# Side-chain swaps in a nanobody against a gamma-butyrobetaine hydroxylase-like domain

The target is a gamma-butyrobetaine hydroxylase-like N-terminal domain-containing protein from Ignavibacteriota.

Target sequence: MKPVQIRVIDKKKLFIKWDDETESEIGLEKLRKRCPCATCLAEREKQSKSYIPILNENEVKIININQVGNYAITVTWKDGHNTGIYEYPFLKKLADEK

Starting nanobody, numbered sequentially: QVQLAESGGGLVQAGGSLRLSCAASGRTSSIRNMGWFRQAPGKERDFVAGITLNGGRKYYADSVKGRFTITRDNYKNTLYLQMDSLKPEDTAVYYCKGLGYDSSEEVWNFVWGQGTLVTVSS

The predicted pose of the binder on its target:
């Protein structure tokens, strides 16, 4: 499945409309905390399971989205972080998690 | 708010060349990265090539590397695909795809053109 529309809702959620007419929502904090870039993955591997990251406003505000091929998007955050490639199955997984 | 229209398709012999164009209209200042896809009969749309807004990065499917060149003219709001050394397996409907951004609504829309047929005869 591929996205047809992506929207920021209430400055708190990423909304995705998929090409199969289904929809997903992902909290912006969760999207940032789960950034799949190598640096963010390595940092999470060092943290305890009970670690609760504190994110500032600039770390959870999206200023741009770009498509990567037909399989992913990149997200540019207001703090300048832009190294995550969010593949569509991963976005769906994040949205489906509690 | 953005519409895409492809042109330049046609019949060409193997080894020949074609240049496809994709003209953007509407709120063209909102367009971000763009790309070309193709669909052969009975197959899914496959990625061919993509380019970022400023032209700084270009991406190609392995099957077209070295033969196809994507370029973008932001002044004319037009995406190009130069196709050289064409093979019969390049026969497909070629689609332009773009990502439009509306800052007032904070929405990104994925937009397709109508397609242009390329036929490569042996």
């Amino acid at each position: 499945m591929k996205p047809v529309q992506i929207r920021v809702i209430d400055k708190k959620k990423l909304f995705i409309k998929w090409d199969d007419e289904t929809e997903s929502e992902i909290g912006l904090e969760k999207l940032r905390k789960r950034c799949p870039c190598a640096t963010c993955l390595a940092e999470r591997e060092k943290q305890s399971k009970s670690y609760i990251p504190i994110l500032n406003e600039n770390e959870v505000k999206i200023i741009n989205i770009n498509q990567v091929g037909n399989y992913a998007i990149t997200v540019t955050w207001k703090d300048g972080h832009n190294t995550g490639i969010y593949e569509y199955p991963f976005l769906k997984k994040l949205a489906d998690e509690k | 708010q953005v519409q895409l229209a492809e042109s330049g398709g046609g019949l060409v012999q193997a080894g020949g060349s074609l240049r496809l164009s994709c003209a953007a209209s509407g709120r063209t200042s909102s367009i971000r990265n763009m790309g070309w896809f193709r669909q052969a009969p009975g197959k899914e749309r496959d990625f061919v090539a993509g380019i970022t807004l400023n032209g700084g990065r270009k991406y190609y499917a392995d099957s077209v590397k070295g033969r196809f060149t994507i370029t973008r003219d932001n002044y004319k709001n037009t995406l190009y695909l130069q196709m050289d050394s064409l093979k019969p397996e390049d026969t497909a409907v070629y689609y332009c795809k773009g990502l439009g951004y509306d800052s007032s609504e904070e929405v990104w829309n994925f937009v397709w053109g109508q397609g242009t047929l390329v036929t490569v005869s042996s």

All structures and binding effects here are computed, not measured.

## Trial 1: N109→R and F110→R

Problem: In the binder's CDR3, N109 hydrogen-bonds to target Q5. F110 rests against target P3, V4, I6 and Q67 and pairs backbones with V4. What do two arginines do?

Solution: Predicted binding is much weaker, and no reliable pose emerges. Burying charge on a largely nonpolar patch is probably costly, though either swap could be responsible.

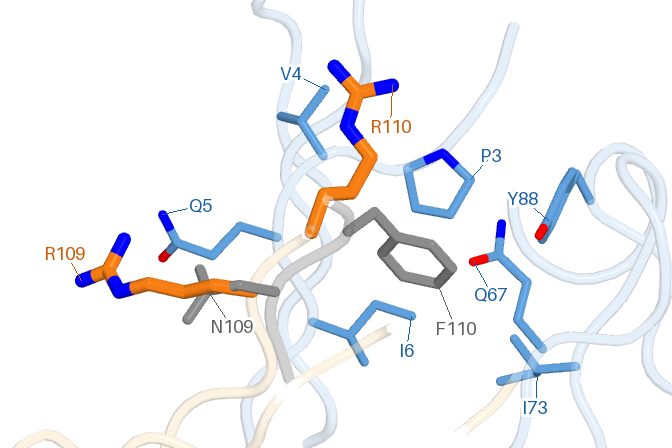
N109→R and F110→R near target P3, V4, Q5 and I6, with old side chains gray, new ones orange and target residues blue. In every panel, a dashed line is a polar contact in that particular model; only those that persist from model to model count as bonds in the text.

## Trial 2: V107→P and F110→L

Problem: Binder V107 lies against target Q5 and R7, and F110 against the patch around V4. Can other nonpolar residues serve?

Solution: Predicted affinity is far lower, with no dependable placement. Proline may distort the binder's paired backbone, and leucine may underfill the ring's space.

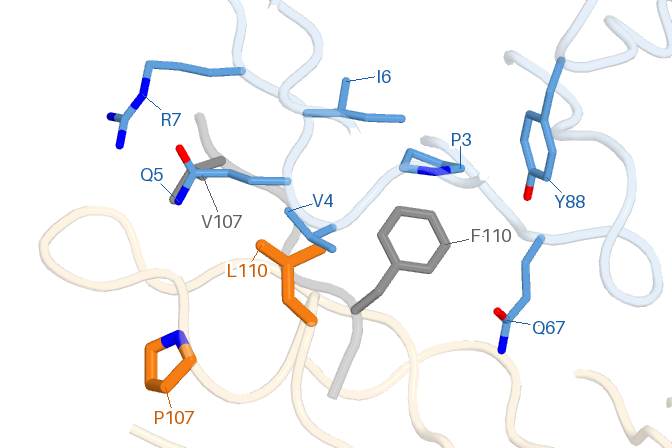
V107→P and F110→L, overlaid on the earlier pose, near target P3 to R7.

## Trial 3: L99→Q, W108→Y and F110→R

Problem: Binder L99 touches target I65 and N66. W108 pairs backbones with target I6 and contacts I6, V8, I62, N64 and I65, while F110 covers the neighboring patch. What if all three become more polar?

Solution: The result is much weaker predicted binding and an uncertain pose. Lost hydrophobic contact is a plausible cause, but no swap can be singled out.

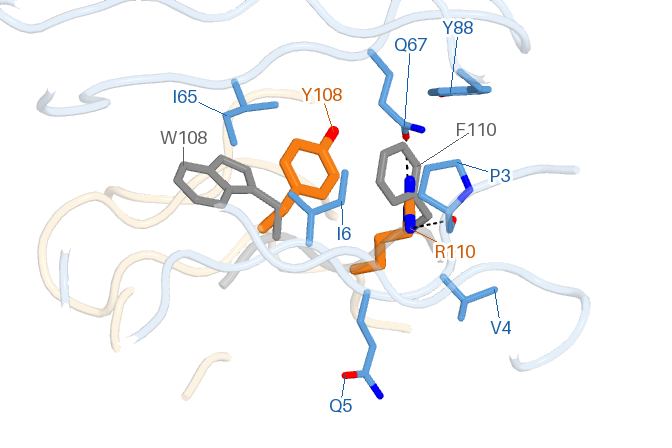
W108→Y and F110→R near target V4, I6, I65 and Q67.

## Trial 4: R32→N and K97→Q

Problem: Binder R32, in CDR1, grazes target N64, and K97, in CDR3, hydrogen-bonds to target N70. How do neutral amides compare?

Solution: Predicted binding is stronger, making this the best design so far. N32 hydrogen-bonds to target N64 and Q97 to target Q67, although binder N33 stops resting against Q67. Amides may suit this amide-rich surface, but the swaps' shares are unresolved.

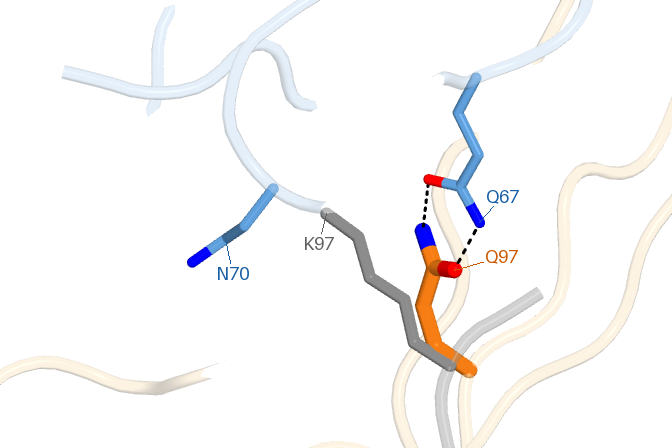
K97→Q beside target Q67 and N70.

## Trial 5: Q97→R

Problem: Binder Q97 now hydrogen-bonds to target Q67. What does a longer, positive side chain do?

Solution: Predicted affinity is lower, so Q97 stays. Arginine only brushes target Q67 and N70, and the lost hydrogen bond may contribute.

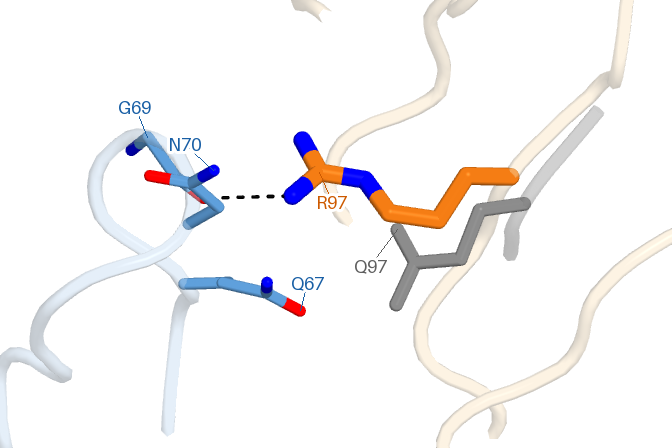
Q97→R near target Q67, G69 and N70.

## Trial 6: W108→I

Problem: Binder W108 spreads across target I6, V8, I62, N64 and I65. Does a smaller hydrophobic residue suit that surface?

Solution: This swap alone makes predicted binding far weaker and leaves the pose unresolved. Isoleucine probably cannot span what tryptophan's broad rings cover.

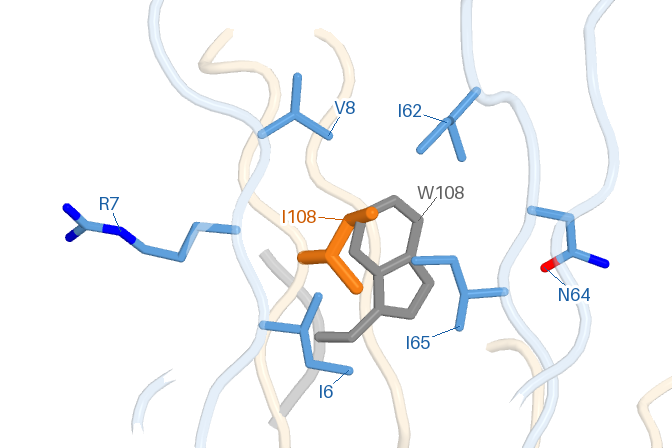
W108→I among target I6, V8, I62 and I65.

## Trial 7: N32→S, V107→I and F110→Y

Problem: Binder N32 hydrogen-bonds to target N64, V107 touches Q5 and R7, and F110 touches P3, V4, I6 and Q67. How do three conservative swaps fare?

Solution: Together they give much lower predicted affinity. S32 bonds to the backbone of target I65 and I107 keeps valine's contacts, but Y110 loses target I6 and Q67. Binder Y59 gains target V68 while binder F37 leaves target N70, suggesting a shifted fit.

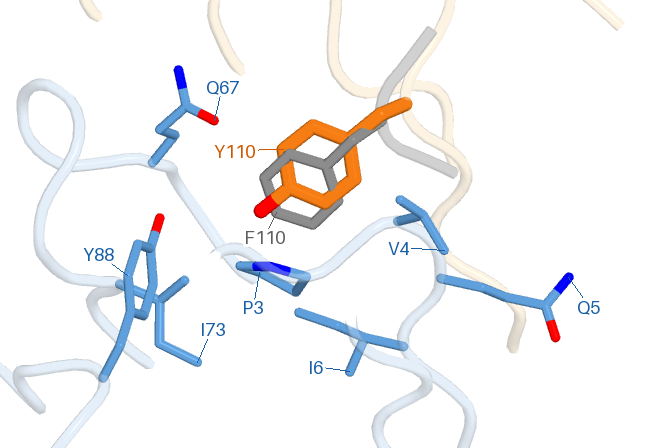
F110→Y near target P3, V4, I6 and Q67.

## Trial 8: F110→I

Problem: Binder F110 sets a flat ring against target P3, V4, I6 and Q67. What about a branched side chain?

Solution: Predicted binding is much weaker, with no trustworthy pose. Hydrophobicity alone seems insufficient, and the ring's size and shape likely matter.

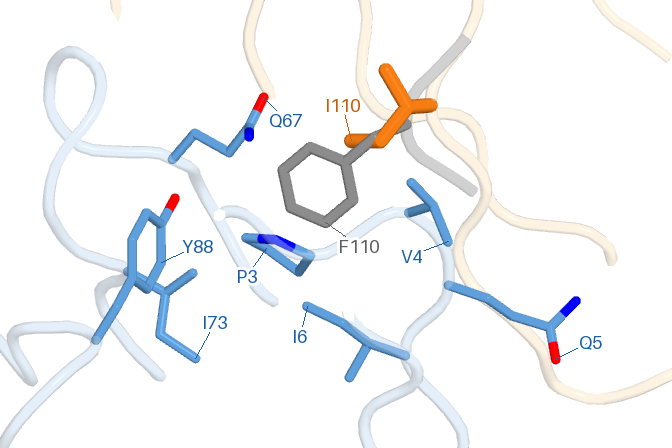
F110→I beside target P3, V4, I6 and Q67.

## Trial 9: L99→I

Problem: In the best design so far, binder L99 touches target N66. Does moving its branch point matter?

Solution: Predicted affinity is essentially unchanged, and L99 stays. Isoleucine contacts both target N66 and Q67, so the site seems to accept either shape.

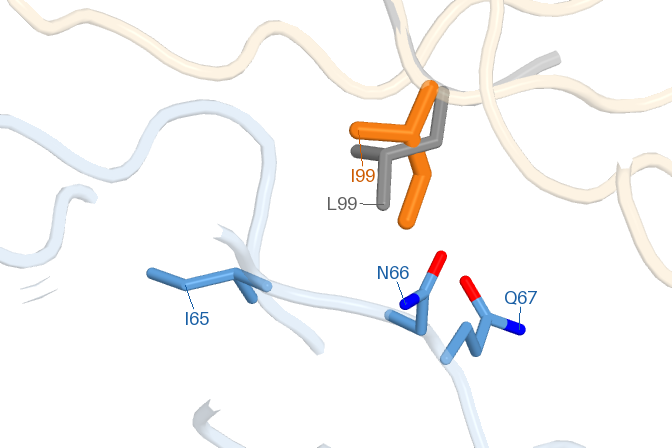
L99→I beside target I65, N66 and Q67.

## Trial 10: F110→Y

Problem: Binder F110 contacts target P3, V4, I6 and Q67. What does adding just a hydroxyl do?

Solution: Predicted binding is weaker, so phenylalanine remains. Tyrosine keeps target P3, Q67 and V4, including the backbone bond, but loses I6. The hydroxyl may prevent the ring from seating fully.

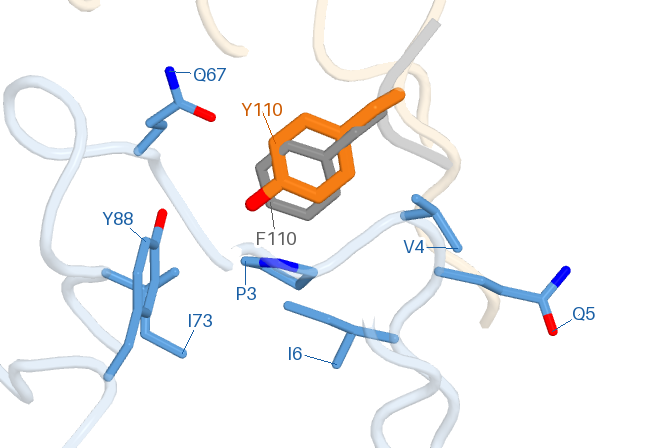
F110→Y facing target P3, V4, I6 and Q67.

## Trial 11: E106→T, V107→I and F110→I

Problem: Binder E106 touches target V8, pairs backbones with it and forms a salt bridge with target K11. V107 meets Q5 and R7, and F110 the patch around V4. How do three beta-branched residues perform?

Solution: Predicted affinity is far lower, and no convincing pose appears. F110→I had this effect alone, so little can be learned about the other swaps.

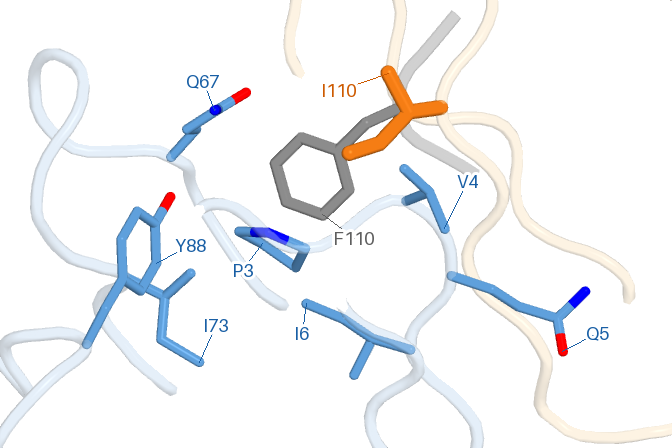
F110→I near target P3, V4, I6 and Q67.

## Trial 12: N33→Q

Problem: Binder N33, in CDR1, rests against target N66. What changes when its amide extends one carbon farther?

Solution: Predicted binding is stronger, and Q33 is kept. It touches target N66 and Q67 and hydrogen-bonds to the Q67 backbone, while binder F37 regains target G69. The added reach seems to restore contacts that N33 made in the starting design.

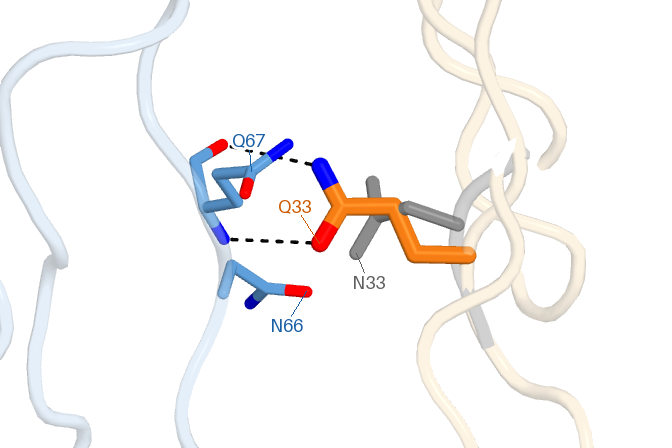
N33→Q beside target N66 and Q67.

## Trial 13: Q97→K

Problem: Binder Q97 hydrogen-bonds to target Q67. With Q33 in place, how does the original lysine compare?

Solution: Lysine gives lower predicted affinity, so Q97 stays. K97 touches target Q67 and hydrogen-bonds to both Q67 and N70. However, the backbone of binder R45 loses its bond to N70, and binder F110 loses Q67. Since arginine also lowers predicted affinity, a long, positive side chain may fit poorly here.

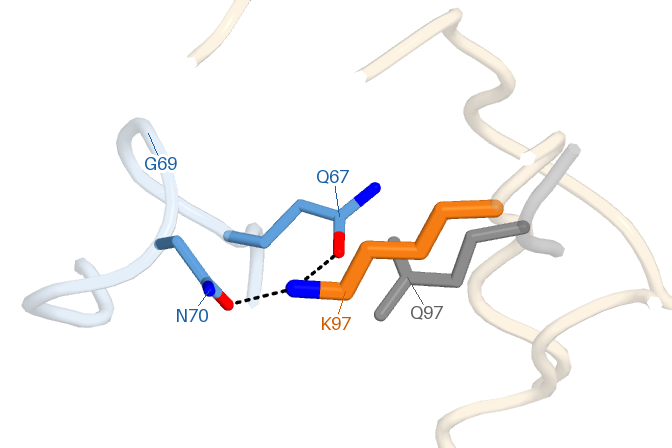
Q97→K near target Q67, G69 and N70.

## Trial 14: G55→S

Problem: Binder G55, in CDR2, makes no lasting contact with the target. Does a swap here matter?

Solution: Predicted affinity is higher, and S55 joins the best design so far. Serine makes no lasting contact either, so contacts do not explain the gain. It might steady the loop.

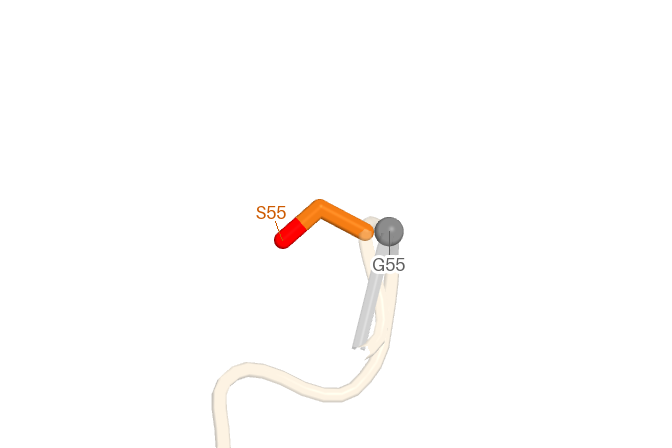
G55→S, with no target residue close enough to draw.

## Trial 15: Y101→M

Problem: Binder Y101, in CDR3, only skims target I63. What happens with flexible methionine?

Solution: The swap weakens predicted binding, and Y101 stays. Methionine skims I63 too, but the salt bridge between binder E105 and target R7 disappears. Tyrosine may help hold the loop in shape.

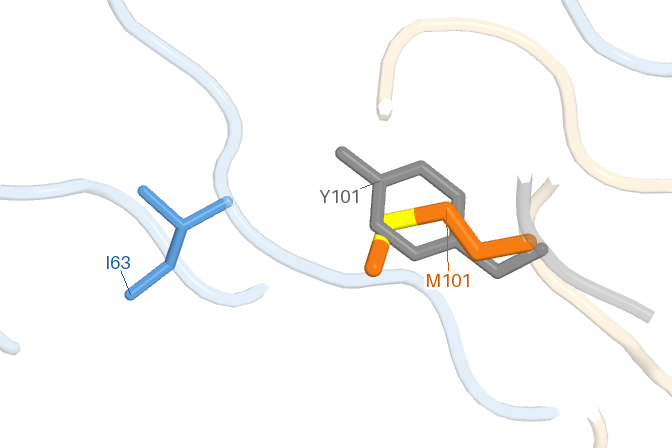
Y101→M beside target I63.

## Trial 16: N32→R, G100→P and E106→D

Problem: Binder N32 hydrogen-bonds to target N64, and G100 has no persistent target contact. E106 now just touches target V8 and pairs backbones with it. What does this combination do?

Solution: Predicted binding is stronger, and all three swaps are kept. R32 merely grazes target I63 and N64, P100 makes no persistent contact, and D106 preserves the V8 interactions. The contacts do not explain the gain. Proline may stiffen CDR3, but no trial isolates it.

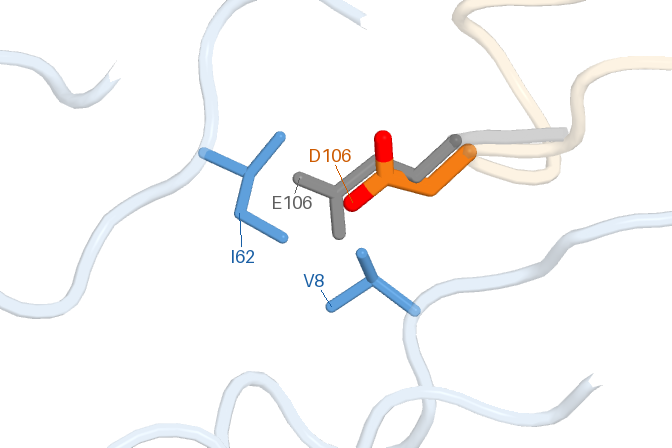
E106→D near target V8 and I62.

## The resulting design

Trial 16 gives the best design overall, with a confidently modelled interface and far higher predicted affinity than the start. It carries N33→Q, G55→S, K97→Q, G100→P and E106→D, with position 32 back to arginine.

Final sequence: QVQLAESGGGLVQAGGSLRLSCAASGRTSSIRQMGWFRQAPGKERDFVAGITLNSGRKYYADSVKGRFTITRDNYKNTLYLQMDSLKPEDTAVYYCQGLPYDSSEDVWNFVWGQGTLVTVSS

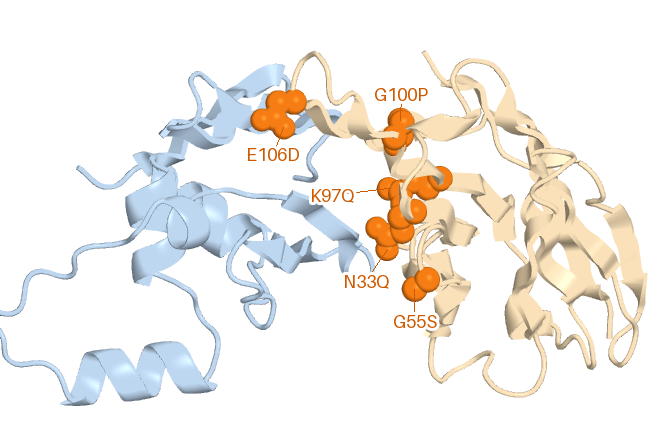
The final complex, with the target pale blue, the binder pale orange and side chains that differ from the start as orange spheres.

## What this target wants from a binder

The predictions favor a CDR3 that runs along the target's first strand, with binder D106, W108 and F110 pairing backbones with target V8, I6 and V4. Tryptophan at 108 and phenylalanine at 110 appear to be the anchors. Between and beside them, binder V107 and N109 meet target Q5, and acidic E105 pairs with target R7.

Around target N66 and Q67, the predictions favor glutamine at binder positions 33 and 97 and accept leucine or isoleucine at 99. Framework residues F37, R45 and F47 meet the target's G69–N70 loop. Binder S55 and Y101 are also favored despite little or no direct contact.

The predictions argue against isoleucine at either anchor, tyrosine at 110, lysine or arginine at 97, and methionine at 101. They also show that a new local contact need not raise predicted affinity.